# Designing an antibody Fv against PurS

The target is phosphoribosylformylglycinamidine synthase subunit PurS from Bradymonadales: MPRARVLIHNRKGVFDPAGKVVEGGLERLGHQVKSVKVGKVIDLHFESGTSEEILAQVEKMCRELLVNPVIEDYVVEIEE

The starting Fv, numbered sequentially along each chain: VH: QVQLVQSGAEVKKPGSSVKVSCKASGYTYINEKINWVRQAPGQGLEWMGRVLILIGLTDYAEKFKKRVTITADKSTSTAYMELSSLRSEDTAVYYCARPEPGDRALAYWGQGTLVTVSS VL: EIVLTQSPDFQSVTPKEKVTITCSANSALVGVYWYQQKPDQSPKLWVHGTDELESGVPSRFSGSGSGTDFTLTINSLEAEDAATYYCHHGDMETPTFGGGTKVEIK

This is the structural model for those sequences.
Amino acid sequence: MPRARVLIHNRKGVFDPAGKVVEGGLERLGHQVKSVKVGKVIDLHFESGTSEEILAQVEKMCRELLVNPVIEDYVVEIEE
Amino acid sequence: QVQLVQSGAEVKKPGSSVKVSCKASGYTYINEKINWVRQAPGQGLEWMGRVLILIGLTDYAEKFKKRVTITADKSTSTAYMELSSLRSEDTAVYYCARPEPGDRALAYWGQGTLVTVSS
Amino acid sequence: EIVLTQSPDFQSVTPKEKVTITCSANSALVGVYWYQQKPDQSPKLWVHGTDELESGVPSRFSGSGSGTDFTLTINSLEAEDAATYYCHHGDMETPTFGGGTKVEIK
């Protein structure tokens, strides 16, 4: 069963409230990090298809629904 | 390390076509896109379009849409930009460029290909 | 289509002095990217996400701005900073570049 994974995160320079909250929490627990970025993972399961067929569909889905192109960037991984 | 290596300089007559290649090597990922940017002598940078290498999906700048064709050969990780009906103002250095995964800033650039259009 | 207007087109600046380059957009942007290009070389990504310096970029460079107005600053110009600087937006429709700002040492 082929699976596409879309890893979505805020564009560099876009404020990430969830990341800021996590960063503060880690600091209060005594951990030091430079910054925290929180994203989304969307797993899409397909009955069949090659990586090329699945990628074409997934790119269309990202353009139409999964990704806000103004504030988000993404990468696609496919496991056949 | 990521490298983008372009084909060599070309001299063309007005009305003809030119096809520039850009071979990507090093780190790759499944939805990587190669962008084409040109620069006329003494002028700024102009984005022409891009192609998703694996599936040949393209986006074109409106200015070039009628004369440019961007293609890819996934087996060699090579993008091609073909510009038709050449004019003297198409004399420029043509660059290919690519972002990091999950990014849109053009982090990697080819060495450029000078195309000279002269009568 | 988003148009980026850079100012000035050209600056000749005394060494160690401050350089300010502006990039104005005709509609609001999330941010811009800055590229440095030296003669006969490919552009190099210089500043990411408006204000994040790329690896190897000297700390005398800084980027700032929001909405429609963005700035690249060199707080103490060095000889190696003489180059042309371009702003660039990464919108999904038609990414475009500013017209460039050439910086020379006086």

All structures and binding effects here are model predictions, not experimental findings.

## The heavy chain along the helix and strand

Following heavy-chain I30L, N31Q and L57R plus light-chain G49R, the Fv is predicted to bind much less tightly. In CDR-H1, Leu30 adds contact with the target's Leu55, and Gln31 reaches its Val75 and the backbone of Val76. However, both new arginines sit near positive target residues: heavy-chain Arg57 by Arg63, and light-chain Arg49 by Lys37. Heavy-chain Lys33 also loses its salt bridge to the target's Glu59. Repulsion may outweigh the gains, though no mutation is tested alone.

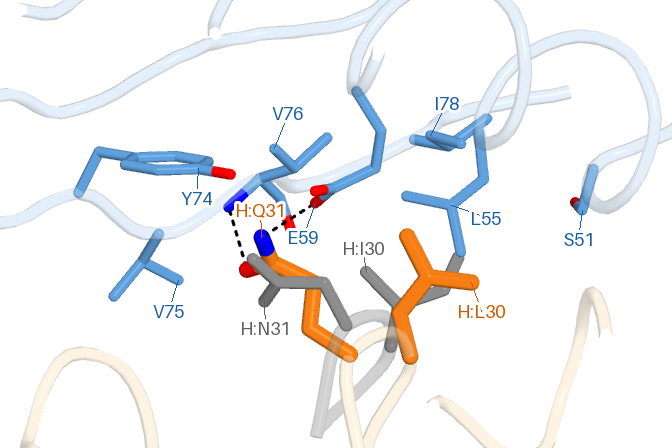
Heavy-chain N31Q and I30L near the target's Leu55, Glu59, Val76 and Ile78, with old side chains gray, new ones orange and target residues blue. Here and below, any dashes link polar atoms that lie close in one sampled model; the text counts only contacts that most of the models share.

Heavy-chain Y29S, L52D and P101F with light-chain D91Y render the Fv far less potent in the model, which cannot place it reliably. Of the original residues, only heavy-chain Leu52 makes substantial contact, with the target's Leu55 and Glu59. An aspartate beside that glutamate is a plausible culprit, but unproven.

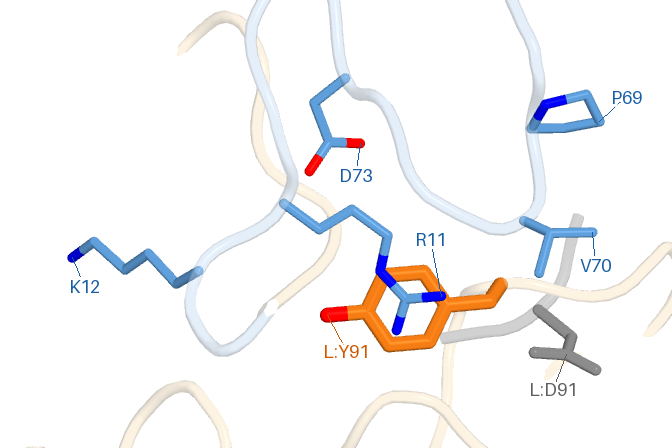
Light-chain D91Y, laid onto the parent's pose, near the target's Arg11, Pro69 and Val70.

For heavy-chain L52F alone, the prediction is unfavorable. This CDR-H2 leucine rests against Leu55 and Glu59 on the target's helix, whereas phenylalanine keeps only Glu59. The salt bridge from heavy-chain Lys33 disappears again, suggesting that the ring fits this space poorly.

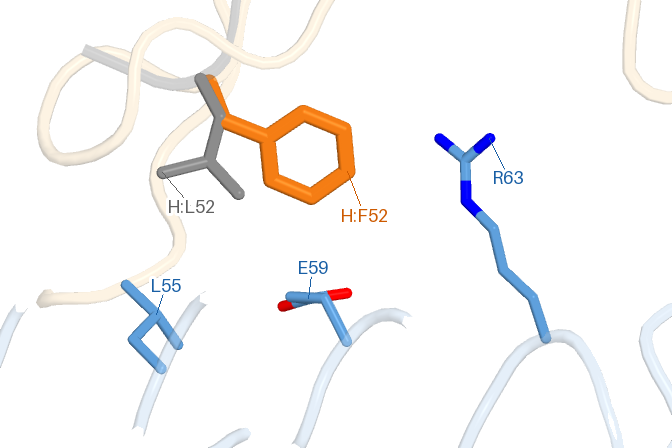
Heavy-chain L52F beside the target's Leu55, Glu59 and Arg63.

Heavy-chain K33R makes the Fv bind better in the model, and it enters the parent sequence. Arginine preserves the CDR-H1 salt bridge to the target's Glu59, while heavy-chain Asn31 gains contact with the target's Val75. Arginine's broad guanidinium group may hold the carboxylate better than lysine does, enough to offset coming near the target's Arg63.

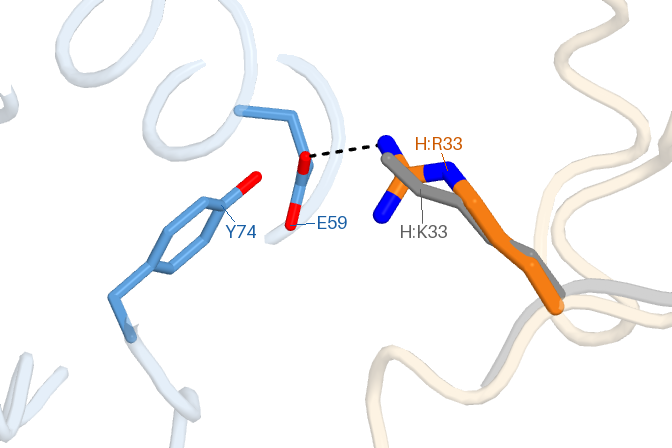
Heavy-chain K33R with the target's Glu59 and Tyr74.

Combining heavy-chain I30V, G102Q and D103G with light-chain G31R is likely a major setback. No dependable complex emerges, so the cause is uncertain. In the parent, heavy-chain Ile30 touches the target's Leu55 and Ile78, and the backbone of heavy-chain Gly102 hydrogen-bonds to its His9. Moving a glycine within CDR-H3 could reshape that loop.

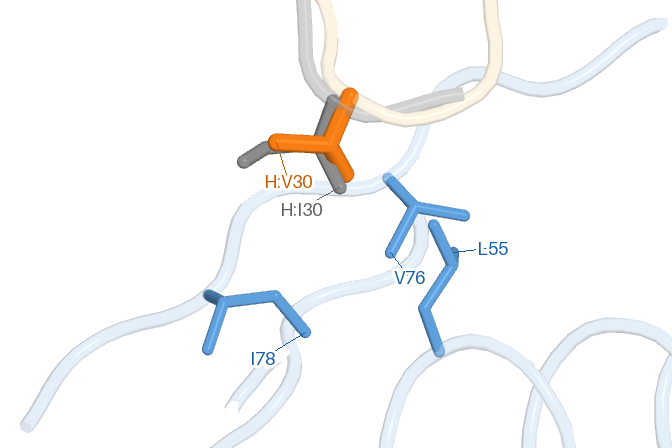
Heavy-chain I30V near the target's Leu55, Val76 and Ile78.

## CDR-H2 and the CDR3 loops

Following heavy-chain L54F and light-chain H89Q, the Fv is expected to bind more tightly, and both mutations carry forward. Phe54 retains leucine's contacts with the target's Glu52 and Leu55 and extends to Ser51, covering more of the helix. In CDR-L3, Gln89 gives up histidine's backbone hydrogen bond with the target's Arg11. The ring seems the likelier source of the gain, although this round cannot separate the two.

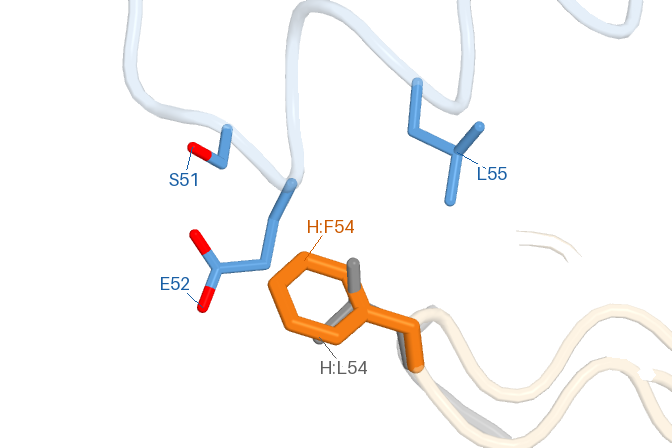
Heavy-chain L54F against the target's Ser51, Glu52 and Leu55.

Light-chain E93D leaves predicted potency about where it was, and the parent sequence stands. Neither acid makes lasting contact with the target from this CDR-L3 position, so shortening it probably changes little.

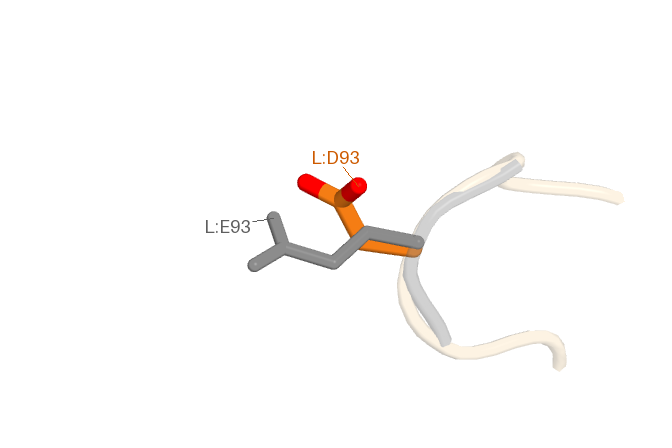
Light-chain E93D, with no target residue close enough to draw.

Heavy-chain P101N with L106F has essentially no computed effect and is not kept. In CDR-H3, Asn101 settles against the target's Val75, which proline only grazes, while position 106 stays out of contact. Meanwhile, CDR-H1 loses contacts with the target's Leu55, Val75 and Val76 backbone, so gains and losses may cancel.

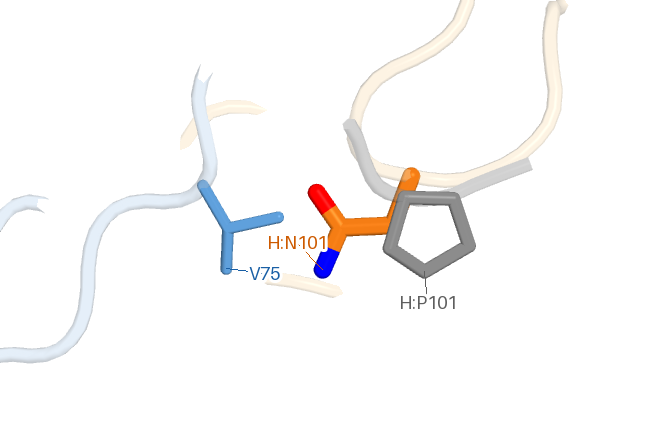
Heavy-chain P101N beside the target's Val75.

Heavy-chain I55Q makes predicted binding far worse. This CDR-H2 isoleucine lies across the target's Glu52, Leu55 and Ala56. Glutamine loses Glu52, and neighboring heavy-chain Phe54 loses its hold on the helix altogether. A branched, nonpolar side chain appears to seat this part of the loop better than a flexible amide.

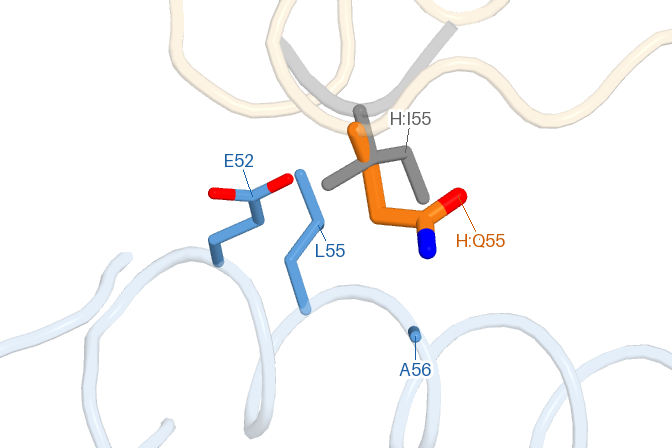
Heavy-chain I55Q with the target's Glu52, Leu55 and Ala56.

Heavy-chain F54S is likely a setback. Serine only brushes the target's Glu52 and Leu55 and no longer reaches Ser51. This single mutation supports the idea that a large hydrophobic side chain is useful here.

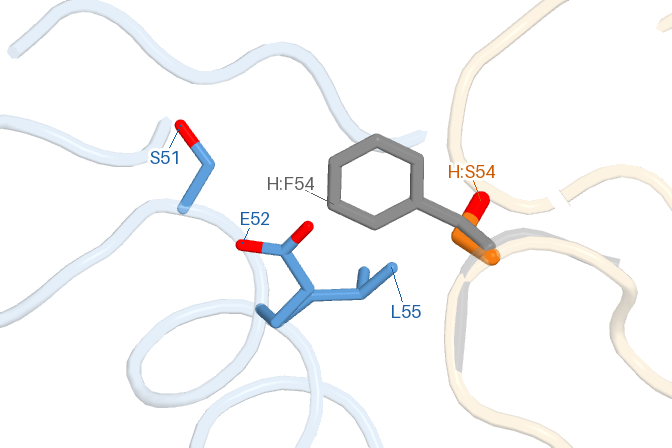
Heavy-chain F54S near the target's Ser51, Glu52 and Leu55.

Following heavy-chain I55S, the Fv should bind much less tightly, according to the model. Serine makes only glancing contact with the target's Glu52, Leu55 and Ala56, and new contacts from heavy-chain Leu52 and Leu57 do not make up for it. Both a long and a short polar replacement now fall short, pointing to a need for nonpolar bulk.

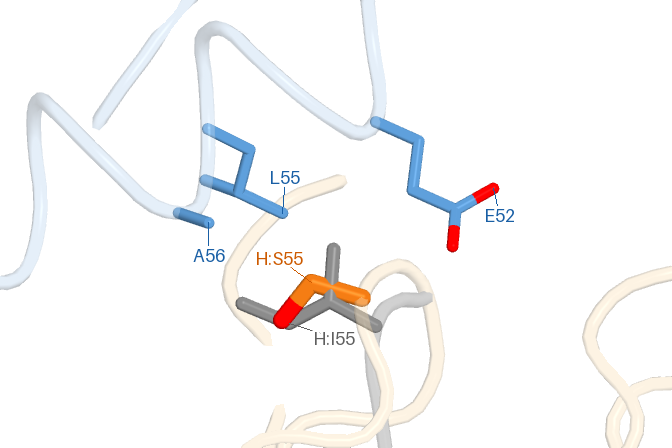
Heavy-chain I55S near the target's Glu52, Leu55 and Ala56.

## Around the target's Arg11 loop

Light-chain G31Y renders the Fv far less potent in the prediction. Glycine has no stable contact from this CDR-L1 position, while tyrosine lies against the target's Arg11 and Lys12, hydrogen-bonding to Arg11 and the Lys12 backbone. Yet light-chain Val30 loses its contacts with the target's Arg11 and Val14. The ring may displace its neighbor, though the contacts do not fully explain so large a drop.

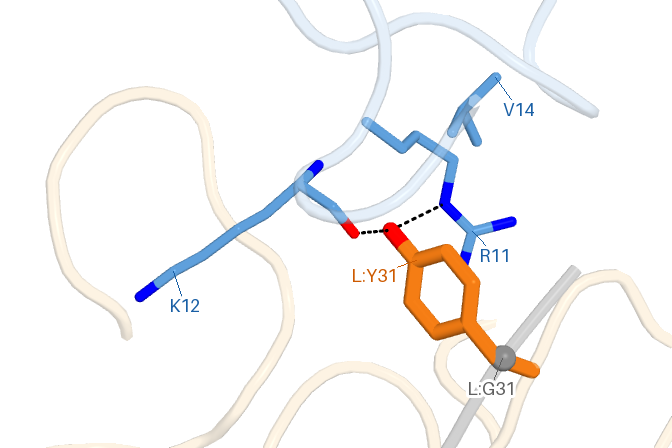
Light-chain G31Y beside the target's Arg11, Lys12 and Val14.

For heavy-chain P101N together with light-chain G31L, M92F and E93D, the prediction is favorable, and all four join the parent sequence. Light-chain Leu31 nestles against the target's Arg11 and Gly13, perhaps fitting where the larger tyrosine does not. Light-chain Phe92 trades methionine's contact with the target's Pro69 for Arg63, whose flat, charged group suits an aromatic partner. That arginine also regains a salt bridge with heavy-chain Asp59, and heavy-chain Asn101 again meets the target's Val75. Since P101N and E93D appeared in neutral rounds, G31L and M92F are the likelier contributors, but neither is isolated.

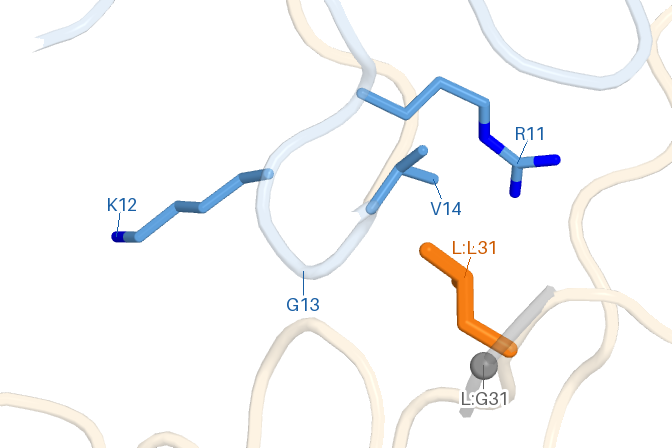
Light-chain G31L with the target's Arg11, Lys12, Gly13 and Val14.

Heavy-chain N31I and R104F make the Fv bind far worse in the model, leaving no trustworthy pose. In the parent, Asn31 hydrogen-bonds to the target's Glu59. Arg104, in CDR-H3, forms a salt bridge with the target's Asp73, hydrogen-bonds to the backbone of Pro69 and Glu72, and lies against Arg11 despite their shared charge. Neither hydrophobic side chain can supply those polar bonds, which may explain the result.

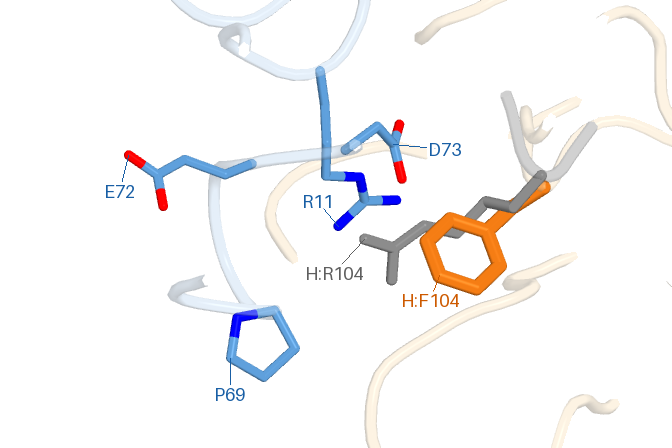
Heavy-chain R104F, laid onto the parent's pose, near the target's Arg11, Pro69, Glu72 and Asp73.

Light-chain Y33A is likely a major setback. Alanine removes the hydrogen bond from this CDR-L1 tyrosine to the target's Arg11. Farther off, heavy-chain Asp59 and Asn101 lose the target's Arg63 and Val75, respectively, so the tyrosine may help position the whole Fv.

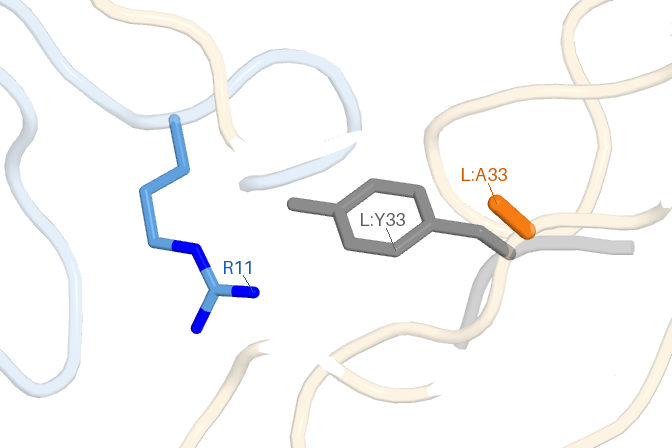
Light-chain Y33A near the target's Arg11.

## Polar contacts of the heavy chain

Following heavy-chain L52H and R104Q, the Fv is predicted to bind much less tightly. His52 keeps leucine's contacts with the target's Leu55 and Glu59. Gln104 hydrogen-bonds to the target's Asp73 but loses the salt bridge, the backbone bonds and the contact with Arg11. Position 104 is the stronger suspect, although histidine may share the blame.

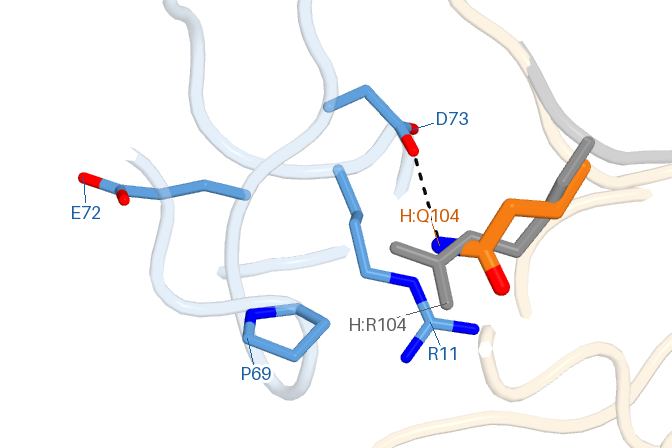
Heavy-chain R104Q with the target's Arg11, Pro69, Glu72 and Asp73.

Heavy-chain N31L and D59Y render the Fv less potent in the model. Leu31 keeps contact with the target's Val76 and adds Leu55, but cannot hydrogen-bond to Glu59. In CDR-H2, Tyr59 replaces the salt bridge to the target's Arg63 with packing against it and hydrogen bonds to Arg63 and Glu59. Light-chain Phe92 shifts off that arginine toward the target's Pro69 and Tyr74. The new contacts seem a poor exchange, but either mutation could be responsible.

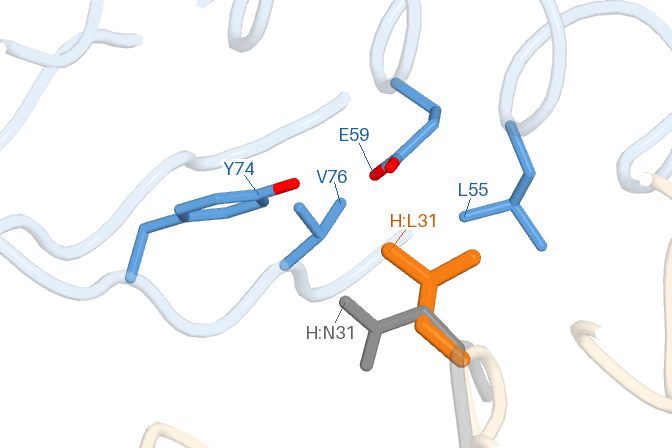
Heavy-chain N31L among the target's Leu55, Glu59, Tyr74 and Val76.

For heavy-chain G102D with R104H, the prediction is strongly unfavorable. Asp102 touches the target's Tyr74 but loses glycine's backbone hydrogen bond to His9. His104, shorter than arginine and mostly uncharged, only skims the target's Arg11, Pro69 and Asp73. Every round that replaces Arg104 fares much worse, suggesting that its reach and charge matter, though each includes a second mutation.

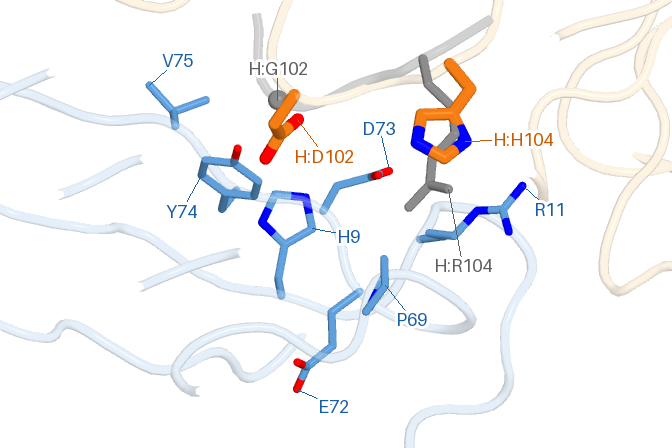
Heavy-chain R104H and G102D near the target's His9, Arg11, Pro69, Asp73 and Tyr74.

## What PurS wants from a binder

The best design carries heavy-chain K33R, L54F and P101N with light-chain G31L, H89Q, M92F and E93D. It is predicted to bind far better than the starting Fv, with a confidently modelled interface.

Its sequence is: VH: QVQLVQSGAEVKKPGSSVKVSCKASGYTYINERINWVRQAPGQGLEWMGRVLIFIGLTDYAEKFKKRVTITADKSTSTAYMELSSLRSEDTAVYYCARPENGDRALAYWGQGTLVTVSS VL: EIVLTQSPDFQSVTPKEKVTITCSANSALVLVYWYQQKPDQSPKLWVHGTDELESGVPSRFSGSGSGTDFTLTINSLEAEDAATYYCHQGDFDTPTFGGGTKVEIK

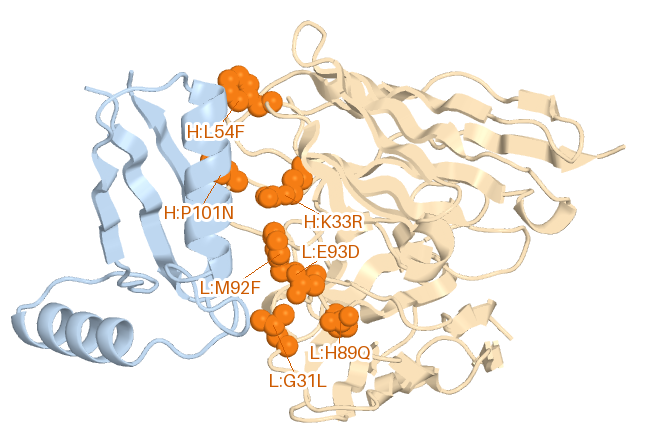
The final complex, with the target pale blue, the binder pale orange and side chains that differ from the start as orange spheres.

Along the target's helix from Ser51 to Ala56, the predictions favor well-fitted hydrophobic residues: heavy-chain Leu52, Phe54 and Ile55. Farther along, they favor complementary charges, with heavy-chain Arg33 facing the target's Glu59 and heavy-chain Asp59 facing its Arg63. They also favor retaining heavy-chain Ile30 and Asn31 by the target's Val76, Gly102 by its His9, and especially Arg104 by its Asp73, though that evidence comes from combined mutations.

On the light chain, the predictions favor Tyr33 as a hydrogen-bonding partner for the target's Arg11. More tentatively, they favor a leucine at position 31 against the same loop and a phenylalanine at 92 against the target's Arg63.

The changes they disfavor are polar replacements at heavy-chain 55, a small polar residue at heavy-chain 54, large rings at heavy-chain 52 or light-chain 31, and trimming light-chain Tyr33. Added contacts appear to help only when the neighboring interactions largely survive.